# Edits to a minibinder against the Htaa protein

The target is the Htaa protein from Actinomycetes.

Target sequence: MTETGDRDEYGTGLTWGLKRSFISYVSRLPDLRHAAVDGASIVRPSLLHFEFAEYANGVAKFKGDVRIAGHGNLLYVMITDPWVEFTAEGGVLSVIDIQYWPDRDRRLPLATLRGGAPELRAFLTEEGRAVFGDQYPAGIELDPVVIRLPDPA

Starting binder: QDYPSLDLDNNKVLRIRQDKNGKIRINLFVFADPNILDIKGAINIEVDSKKLSEEEIEKIAEILGKEGGLSEEQVEAVKEALKKFQ

Co-folded model of the target and the binder:
Amino acid sequence: MTETGDRDEYGTGLTWGLKRSFISYVSRLPDLRHAAVDGASIVRPSLLHFEFAEYANGVAKFKGDVRIAGHGNLLYVMITDPWVEFTAEGGVLSVIDIQYWPDRDRRLPLATLRGGAPELRAFLTEEGRAVFGDQYPAGIELDPVVIRLPDPA
Amino acid sequence: QDYPSLDLDNNKVLRIRQDKNGKIRINLFVFADPNILDIKGAINIEVDSKKLSEEEIEKIAEILGKEGGLSEEQVEAVKEALKKFQ
């Protein structure tokens, strides 16, 4: 029995648990706040889903906005409009870069992806460290990303 | 490894990091309310040197104070944090 089947239940889109140890940690914070809007949902405490938006030029674009905060706002994670650019090794997962907010045109390469669809292993980039408040080293393995694209018309 | 984060008040968070090449990045995150998941904006400053001069510290603190709406006390706190990178 594997947990991969649970991620597949959510249909087209991007399904991702971020990092299990991070979710476990924030779940214990007395001032935890979180939200998922605009095409994102928290389908259970350790699992996010982002709706499919578009596929073009080797890039799968998903939409939605997940925010997680604690310790006031010293811990503040924003995962907004994840995109996957497919490469020979797997892909690159990018998000809107909070460092330039409210500019939505600046993207941050959050993780490199390895393996084959639908489930790809994810590894934090140096740039992506900022997304998790610099709590993790670059190269650390994150939860796998599950990608389901719609059938071609 | 230790990247200082400073809560200037409940709605303004300063973060300073230095990458493997020595480049210094300064972020000031401005939030609407600490109990609401709403960020108003961020100010991002990059410096391509391994150390900050006193002149750079003054200039960066002035930019963050003006653009971030910081009080004089908060601007001084920013300067003190930046001095760790002199």
């Amino acid at each position: 029995m594997t947990e991969t089947g649970d991620r597949d239940e959510y249909g087209t889109g991007l399904t991702w648990g971020l990092k299990r140890s991070f979710i476990s940690y924030v779940s214990r914070l007395p001032d935890l706040r979180h939200a998922a809007v605009d095409g994102a949902s928290i389908v259970r405490p350790s699992l996010l889903h982002f709706e499919f938006a578009e596929y073009a030029n080797g890039v799968a674009k998903f939409k939605g906005d997940v925010r997680i905060a604690g310790h006031g706002n010293l811990l503040y994670v924003m995962i907004t409009d994840p995109w996957v650019e497919f490469t020979a090794e797997g892909g690159v997962l990018s998000v809107i870069d909070i460092q330039y907010w409210p500019d939505r045109d600046r993207r941050l390469p959050l993780a490199t992806l390895r393996g084959g669809a639908p489930e790809l292993r994810a590894f934090l980039t140096e740039e992506g460290r900022a997304v998790f408040g610099d709590q993790y080293p670059a190269g650390i393995e994150l939860d796998p990303v599950v990608i389901r694209l719609p059938d071609p018309a | 490894q230790d990247y200082p984060s400073l809560d200037l008040d409940n709605n303004k968070v300063l973060r300073i990091r230095q990458d493997k090449n020595g480049k210094i990045r300064i972020n000031l995150f401005v939030f609407a309310d600490p109990n609401i998941l709403d960020i108003k904006g961020a100010i991002n400053i990059e410096v391509d040197s391994k150390k900050l001069s006193e002149e750079e510290i003054e200039k960066i603190a002035e930019i963050l104070g003006k653009e971030g709406g910081l009080s004089e006390e908060q601007v001084e706190a920013v300067k003190e944090a930046l001095k760790k990178f002199q």

Every structure and every outcome below is computed, not measured in a laboratory.

## F to Y at position 31, A to H at position 42, N to H at position 44

Record for F to Y at position 31 with A to H at position 42 and N to H at position 44. Predicted outcome: a large loss of affinity. In the starting binder, F31 on strand 3 packs against the target's N73 and Y76. On strand 4, A42 touches the target's Q99 and pairs backbone to backbone with its W101, while N44 hydrogen-bonds to its Y100. The model cannot place any of the three new side chains reliably. Histidine is much bulkier than alanine, so crowding at position 42 may contribute, but the edits came together and none can be singled out. The starting binder remains the running best.

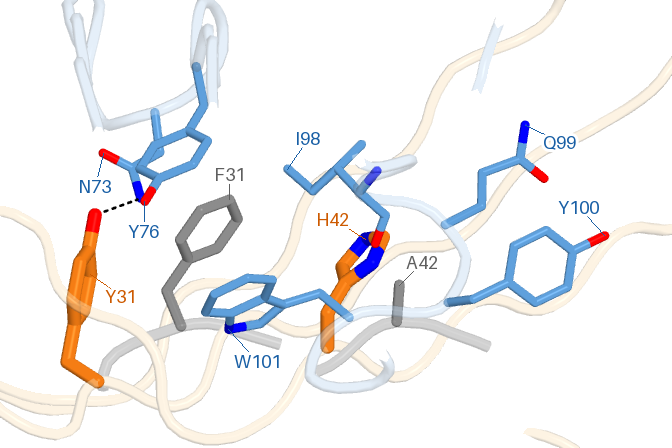
Close-up of F to Y at position 31 and A to H at position 42, near target residues N73, Y76, Q99 and W101, with the old side chains in gray, the new ones in orange and the target's residues in blue. In every panel, a dashed line is a polar contact in that particular model; the discussion ignores those that don't recur across predictions.

## F to L at position 29

The binder with F to L at position 29 should bind the target less avidly than the running best. F29, on strand 3, lies against the target's I98 and Q99, and L29 keeps no lasting contact with either. Elsewhere, the binder's R15 moves its hydrogen bond from the backbone of the target's A130 to that of Y76, and R17 gains contact with A130. Leucine is smaller than phenylalanine and has no aromatic ring, which probably explains the lost contact. The edit is dropped.

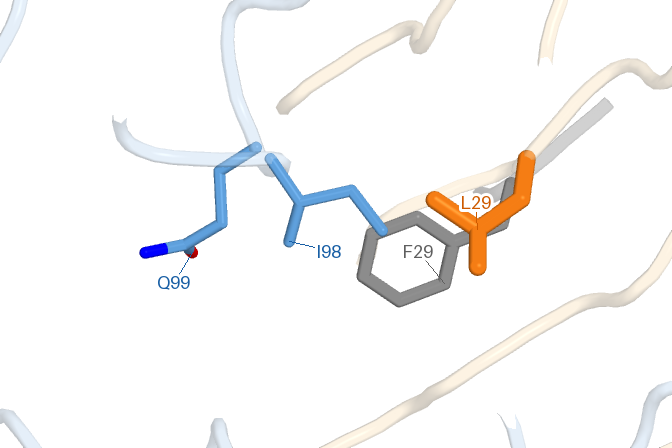
Close-up of F to L at position 29, beside target residues I98 and Q99.

## R to H at position 17, N to D at position 35, A to D at position 42

Our model suggests that R to H at position 17, N to D at position 35 and A to D at position 42 together do not affect recognition of the target. The contacts do change. R17, on strand 2, forms a salt bridge with the target's D134 but also sits near the like-charged R129; H17 packs on A130 instead. D35, in a loop, and D42, on strand 4, make no lasting contact, and the backbone pairing with W101 disappears. The whole pose shifts, and the binder's Y3 picks up the target's H71, L74 and L75. Those new contacts may offset the losses. The running best is unchanged.

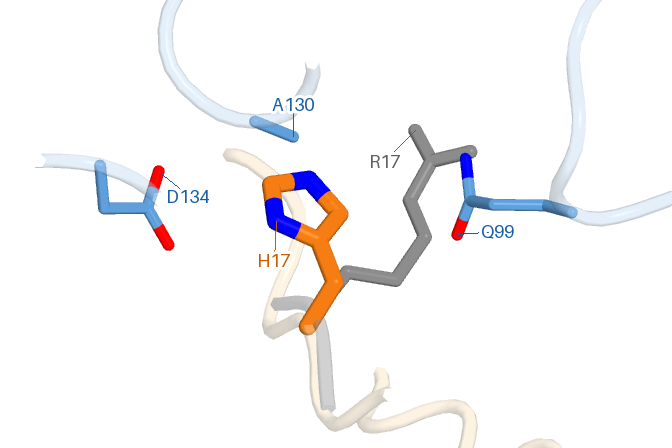
Close-up of R to H at position 17, near target residues Q99, A130 and D134, with the old binder laid onto the new pose.

## A to S at position 42

Record for A to S at position 42. Predicted outcome: loss of affinity. S42 only grazes the target's I98 and Q99, and the backbone pairing between strand 4 and W101 is gone. The pose shifts here too: the binder's L6 reaches L74 and L8 reaches N73, while D7 loses L74, N27 loses Q99 and F31 loses N73. The missing strand pairing may be part of the cost. Yet the mutant with D42 lost it as well and held level, so the contacts do not settle the matter. Alanine stays.

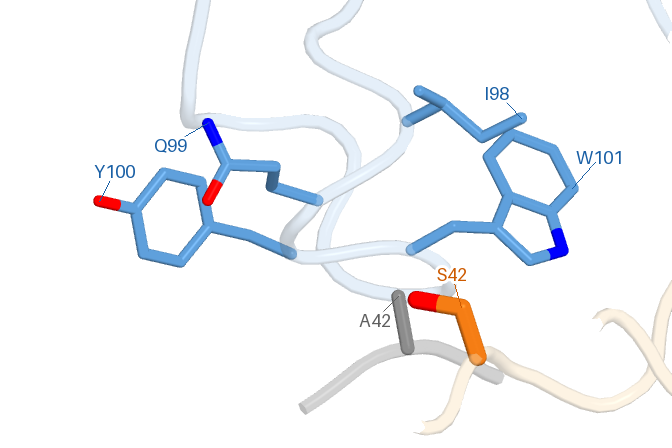
Close-up of A to S at position 42, near target residues I98, Q99 and W101.

## L to I at position 6, I to L at position 39, A to V at position 42

The binder with L to I at position 6, I to L at position 39 and A to V at position 42 should bind the target more avidly than the running best. I6, on strand 1, does little more than brush the target's L74. L39, in a loop, keeps all the contacts I39 had: packing on Y76, I98 and W101, plus a backbone hydrogen bond to W101. V42 keeps the strand pairing with W101 and the contact with Q99, and adds I98. Valine is larger than alanine and still nonpolar, which may help it fill the space beside I98, though the gain belongs to the three edits jointly. All three are carried forward.

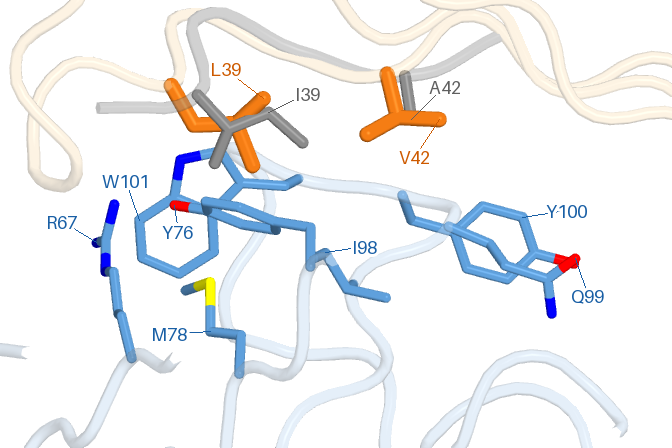
Close-up of I to L at position 39 and A to V at position 42, near target residues Y76, I98, Q99 and W101.

## V to T at position 42

Our model suggests that V to T at position 42 does not affect recognition of the target. T42 still touches Q99 and pairs with W101 through the backbone. It gives up valine's packing on I98, but its side chain hydrogen-bonds to that residue's backbone. Away from the edit, the binder's L37 loses a backbone hydrogen bond to R67. Threonine is close to valine in size but carries a hydroxyl, so one kind of contact may simply replace the other. V42 remains in the running best.

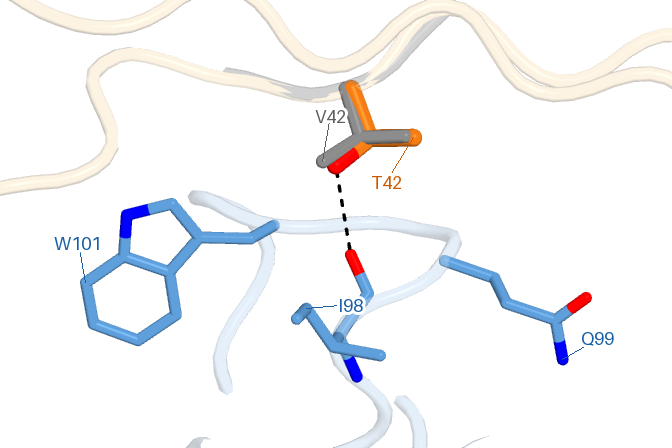
Close-up of V to T at position 42, near target residues I98, Q99 and W101.

## F to K at position 31

Record for F to K at position 31. Predicted outcome: a large loss of affinity. K31 still packs against the target's N73 and Y76, the same two residues F31 touches. The binder's N10 gains a backbone hydrogen bond to N73, and L37 again loses the one to R67. The list of neighbors barely changes, so the character of the side chain is the likelier reason: lysine puts a charge where an aromatic ring had been lying against Y76. F31 stays.

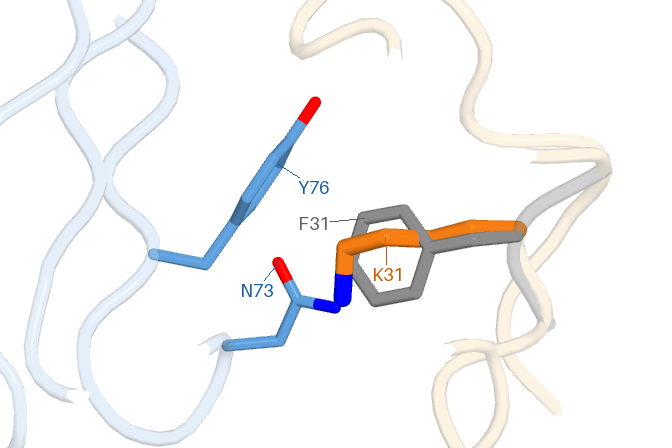
Close-up of F to K at position 31, beside target residues N73 and Y76.

## R to L at position 15

The binder with R to L at position 15 should bind the target far less avidly than the running best. R15, on strand 2, hydrogen-bonds through its side chain to the backbone of the target's A130. L15 merely brushes Y76. The pose shifts: the binder's F29 now meets Y76 and L37 meets I68, while R17 loses A130, F31 loses N73 and L37 loses A35. Leucine's side chain cannot form hydrogen bonds, which may account for part of the drop. The edit is dropped.

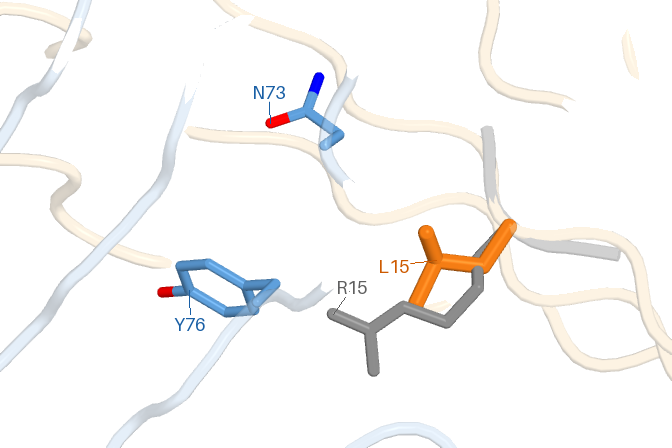
Close-up of R to L at position 15, near target residues N73 and Y76, with the old binder laid onto the new pose.

## N to L at position 27

Our model suggests that N to L at position 27 enhances recognition of the target. N27, on strand 3, hardly reaches the target's Q99 in the running best, whereas L27 packs firmly against it. Nearby, the binder's R25 gains a hydrogen bond to Y100, and N44's side chain gains one to the backbone of Q99. In exchange, R15 gives up its bond to A130 and L37 its backbone bond to R67, so R15's bond to A130 is evidently not indispensable. Leucine's larger nonpolar surface probably makes the fuller contact. L27 joins the running best.

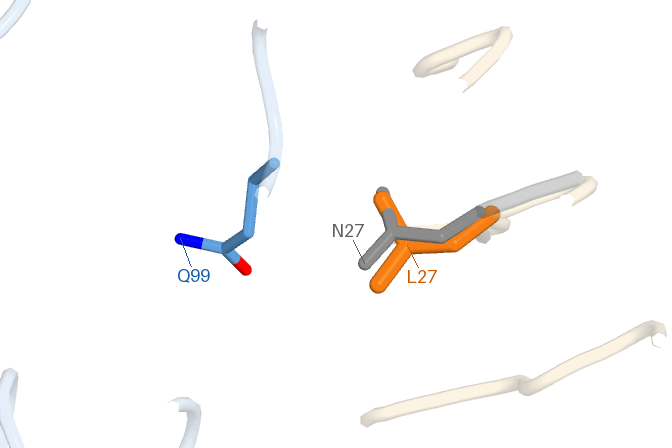
Close-up of N to L at position 27, beside target residue Q99.

## N to F at position 44

Record for N to F at position 44. Predicted outcome: no change in affinity. N44, on strand 4, holds the backbone of the target's Q99 with a side-chain hydrogen bond. F44 cannot, but it packs on both Q99 and Y100. The binder's V42 regains I98, while R17 loses Q99 and A130, and R25 loses its hydrogen bond to Y100. Aromatic packing may make up for the polar contacts given away. N44 is kept.

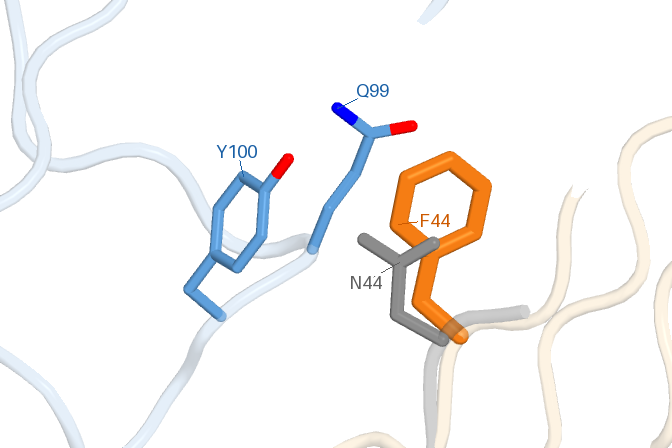
Close-up of N to F at position 44, near target residues Q99 and Y100.

## I to S at position 36

The binder with I to S at position 36 should bind the target more avidly than the running best. I36 sits in a loop and only skims the target's R33. S36 forms a hydrogen bond to N73 through its backbone, and its neighbor N35 forms one to R33 the same way. The binder's N44 also packs on Y100, while L37 loses A35. Since the new bond at position 36 comes from the backbone, the side chain's help is probably indirect: serine is smaller, and may let the loop settle closer. S36 is carried forward.

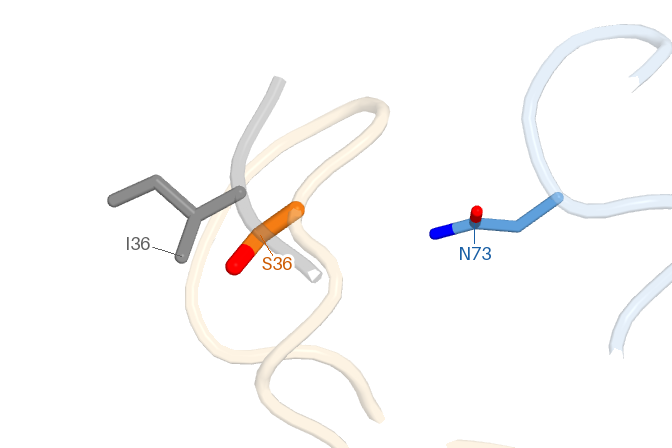
Close-up of I to S at position 36, beside target residue N73.

## D to N at position 2, V to R at position 13, L to W at position 39

Our model suggests that D to N at position 2, V to R at position 13 and L to W at position 39 together strongly hinder recognition of the target. Before the edits, D2 in the N-terminal loop grazes the target's D134, V13 on strand 2 packs on N73, and L39 rests against Y76, I98 and W101. None of the three replacements can be placed with confidence. Arginine and tryptophan are both much larger than the residues they replace, so poor fit is a reasonable guess, though the edits cannot be separated. The running best is unchanged.

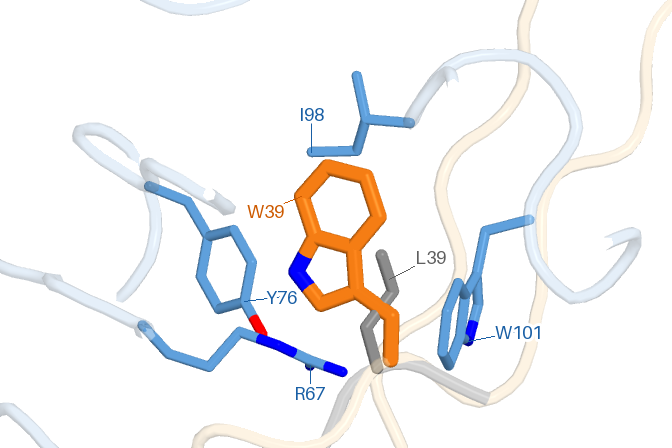
Close-up of L to W at position 39, near target residues Y76, I98 and W101.

## R to T at position 25, L to I at position 37, N to Y at position 44

Record for R to T at position 25 with L to I at position 37 and N to Y at position 44. Predicted outcome: loss of affinity. T25, on strand 3, loses R25's hydrogen bond to the target's Y100 and just grazes Q99. I37, in a loop, keeps R33, H34 and the backbone bond to Y76, and adds R67 and A69. Y44 packs on Y100 but drops the bond to the backbone of Q99. The lost hydrogen bonds may matter, yet the mutant with F44 lost the same two and held level, so the contacts leave the result partly unexplained. None of the edits is kept.

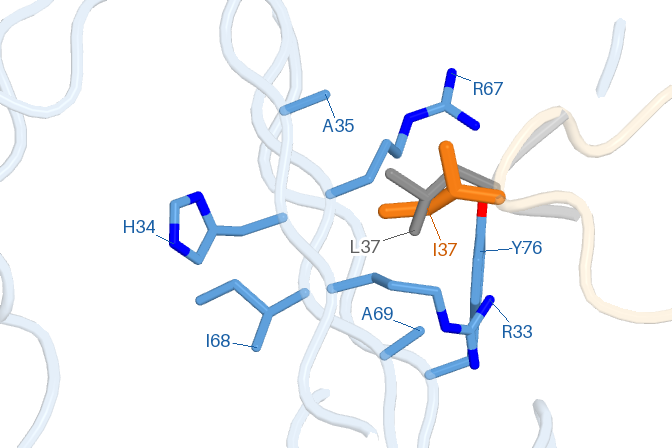
Close-up of L to I at position 37, near target residues R33, H34, R67, A69 and Y76.

## D to K at position 7

The binder with D to K at position 7 should bind the target as avidly as the running best. Both D7 and K7, on strand 1, pack on the target's L74. Elsewhere the binder's L37 gains A35 and E46 gains a hydrogen bond to Y100, while N44 loses its packing on Y100. Because L74 is uncharged, reversing the charge beside it may make little difference. D7 stays.

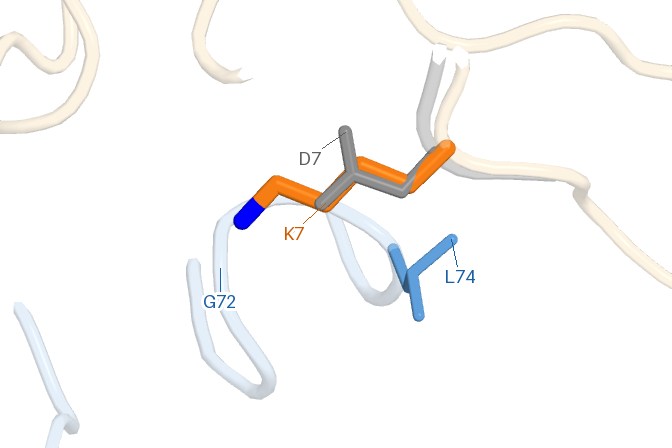
Close-up of D to K at position 7, near target residues G72 and L74.

## Q to G at position 1, S to A at position 5, A to K at position 77

Our model suggests that Q to G at position 1, S to A at position 5 and A to K at position 77 together do not affect recognition of the target. G1 loses the backbone hydrogen bond that Q1 makes to the target's R129. A5 packs on L74 just as S5 does, and position 77, on helix 2, is clear of the target either way. The bond at the chain's first residue probably contributes little. The running best is unchanged.

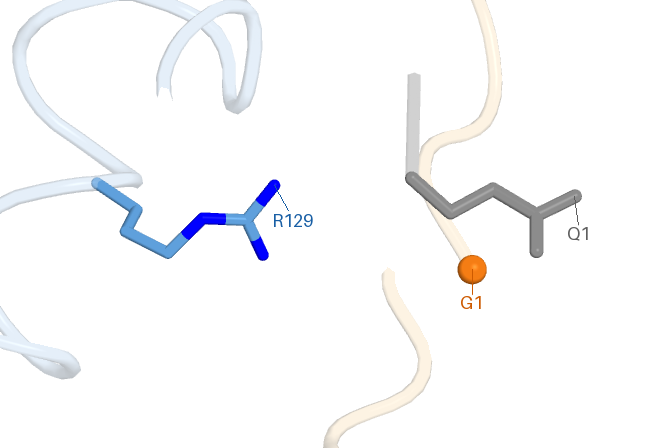
Close-up of Q to G at position 1, near target residue R129.

## G to K at position 41

Record for G to K at position 41. Predicted outcome: no change in affinity. At the start of strand 4, G41 and K41 alike only skim the target's W101 and P102. The long lysine side chain probably points its charge away from the contact. G41 is kept.

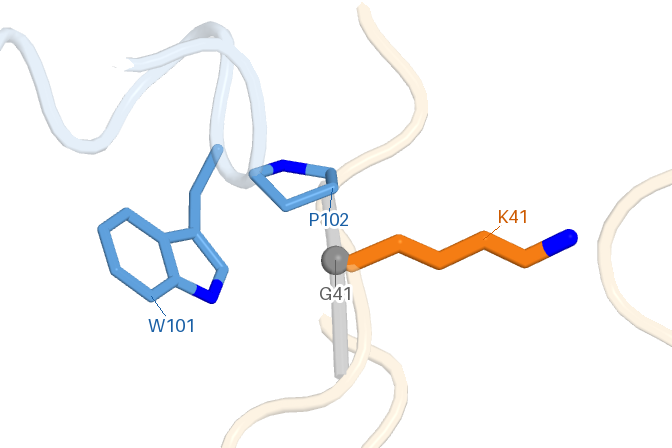
Close-up of G to K at position 41, near target residues W101 and P102.

## D to K at position 2, Y to S at position 3, S to K at position 5

The binder with D to K at position 2, Y to S at position 3 and S to K at position 5 should bind the target as avidly as the running best. K2 loses D2's faint touch on D134. S3 still packs on D134, as Y3 does, and adds a hydrogen bond to it. K5 keeps L74, also packs on G133 and hydrogen-bonds to that residue's backbone. These polar contacts may compensate for the loss of the large tyrosine ring. The edits are not carried forward.

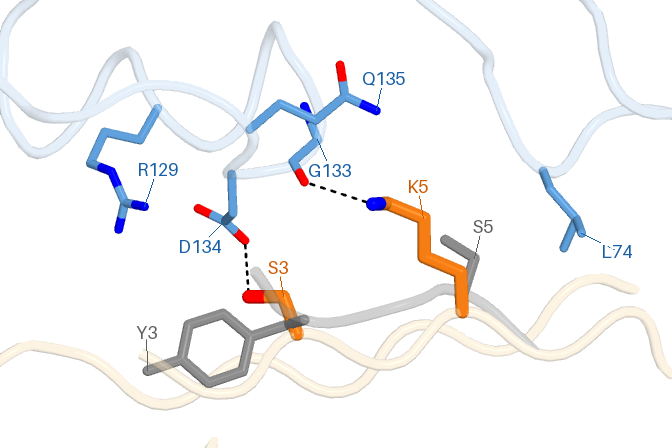
Close-up of Y to S at position 3 and S to K at position 5, near target residues L74, G133 and D134.

## L to R at position 39

Our model suggests that L to R at position 39 strongly hinders recognition of the target. R39 touches the same residues as L39, namely Y76, I98 and W101, and keeps the backbone bond to W101. The binder's L37 even gains A35 and a backbone bond to R67, though S36 loses its bond to N73 and N44 its packing on Y100. The likeliest problem is a positive charge placed among mostly nonpolar neighbors. L39 stays.

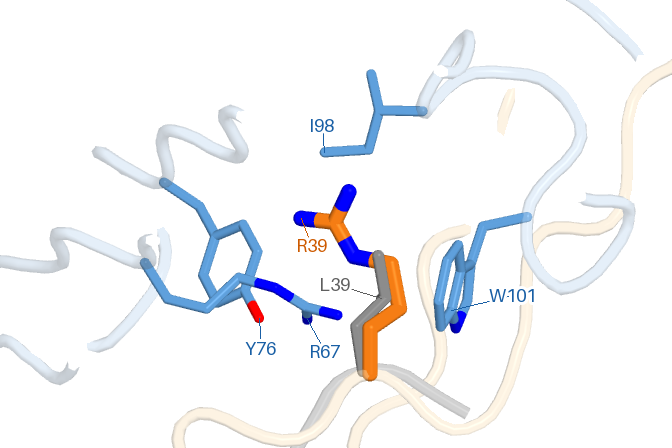
Close-up of L to R at position 39, near target residues Y76, I98 and W101.

## S to A at position 5

Record for S to A at position 5. Predicted outcome: no change in affinity. A5, in the N-terminal loop, packs on the target's L74 just as S5 does. A nonpolar neighbor like L74 offers serine's hydroxyl little to bond with, so losing it probably costs nothing. The running best stands.

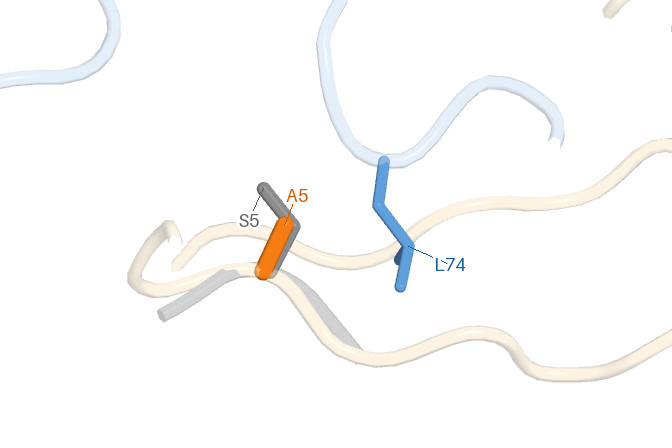
Close-up of S to A at position 5, beside target residue L74.

## The overall best

The best design carries I6, L27, S36, L39 and V42, and is predicted to bind far more strongly than the starting binder.

Final binder: QDYPSIDLDNNKVLRIRQDKNGKIRILLFVFADPNSLDLKGVINIEVDSKKLSEEEIEKIAEILGKEGGLSEEQVEAVKEALKKFQ

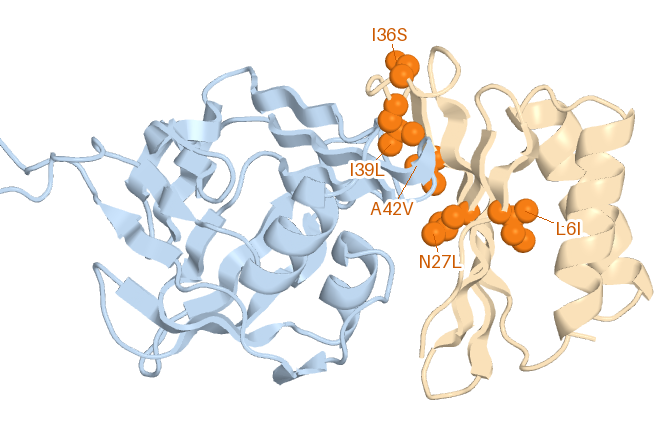
The whole final complex, with the target in pale blue, the binder in pale orange and the side chains that differ from the start shown as orange spheres.

## What this target wants from a binder

The predictions favor a nonpolar core facing the target's Y76, I98, Q99 and W101. Position 39 calls for an uncharged, medium-sized side chain such as leucine. Arginine there is heavily penalized even though its contacts look intact, and tryptophan appeared only in a poor combination. Positions 29 and 31 favor phenylalanine: leucine at 29 loses its grip, and lysine at 31 costs a great deal.

At position 42, valine and threonine score alike, and both keep the strand pairing with W101. Serine was worse than alanine there, while aspartate was tolerated in company. Leucine suits position 27, where it covers Q99 better than asparagine does.

Polar groups matter around this core. Arginine at position 15 should not give way to leucine, even though its exact hydrogen bond varies between models. In the loop, serine at position 36 is favored over isoleucine and comes with a backbone bond to N73. Position 44 is more forgiving, since asparagine and phenylalanine perform equally.

The edge is tolerant. Changes at positions 1, 2, 3, 5, 7 and 41 left the predictions level, singly or in the groups tried, although D2N also appeared in one poor combination. What to avoid, then, is charge in place of the nonpolar side chains at 31 and 39, and the loss of arginine at 15. Contact lists alone can mislead: two of the most damaging edits kept every neighbor they started with.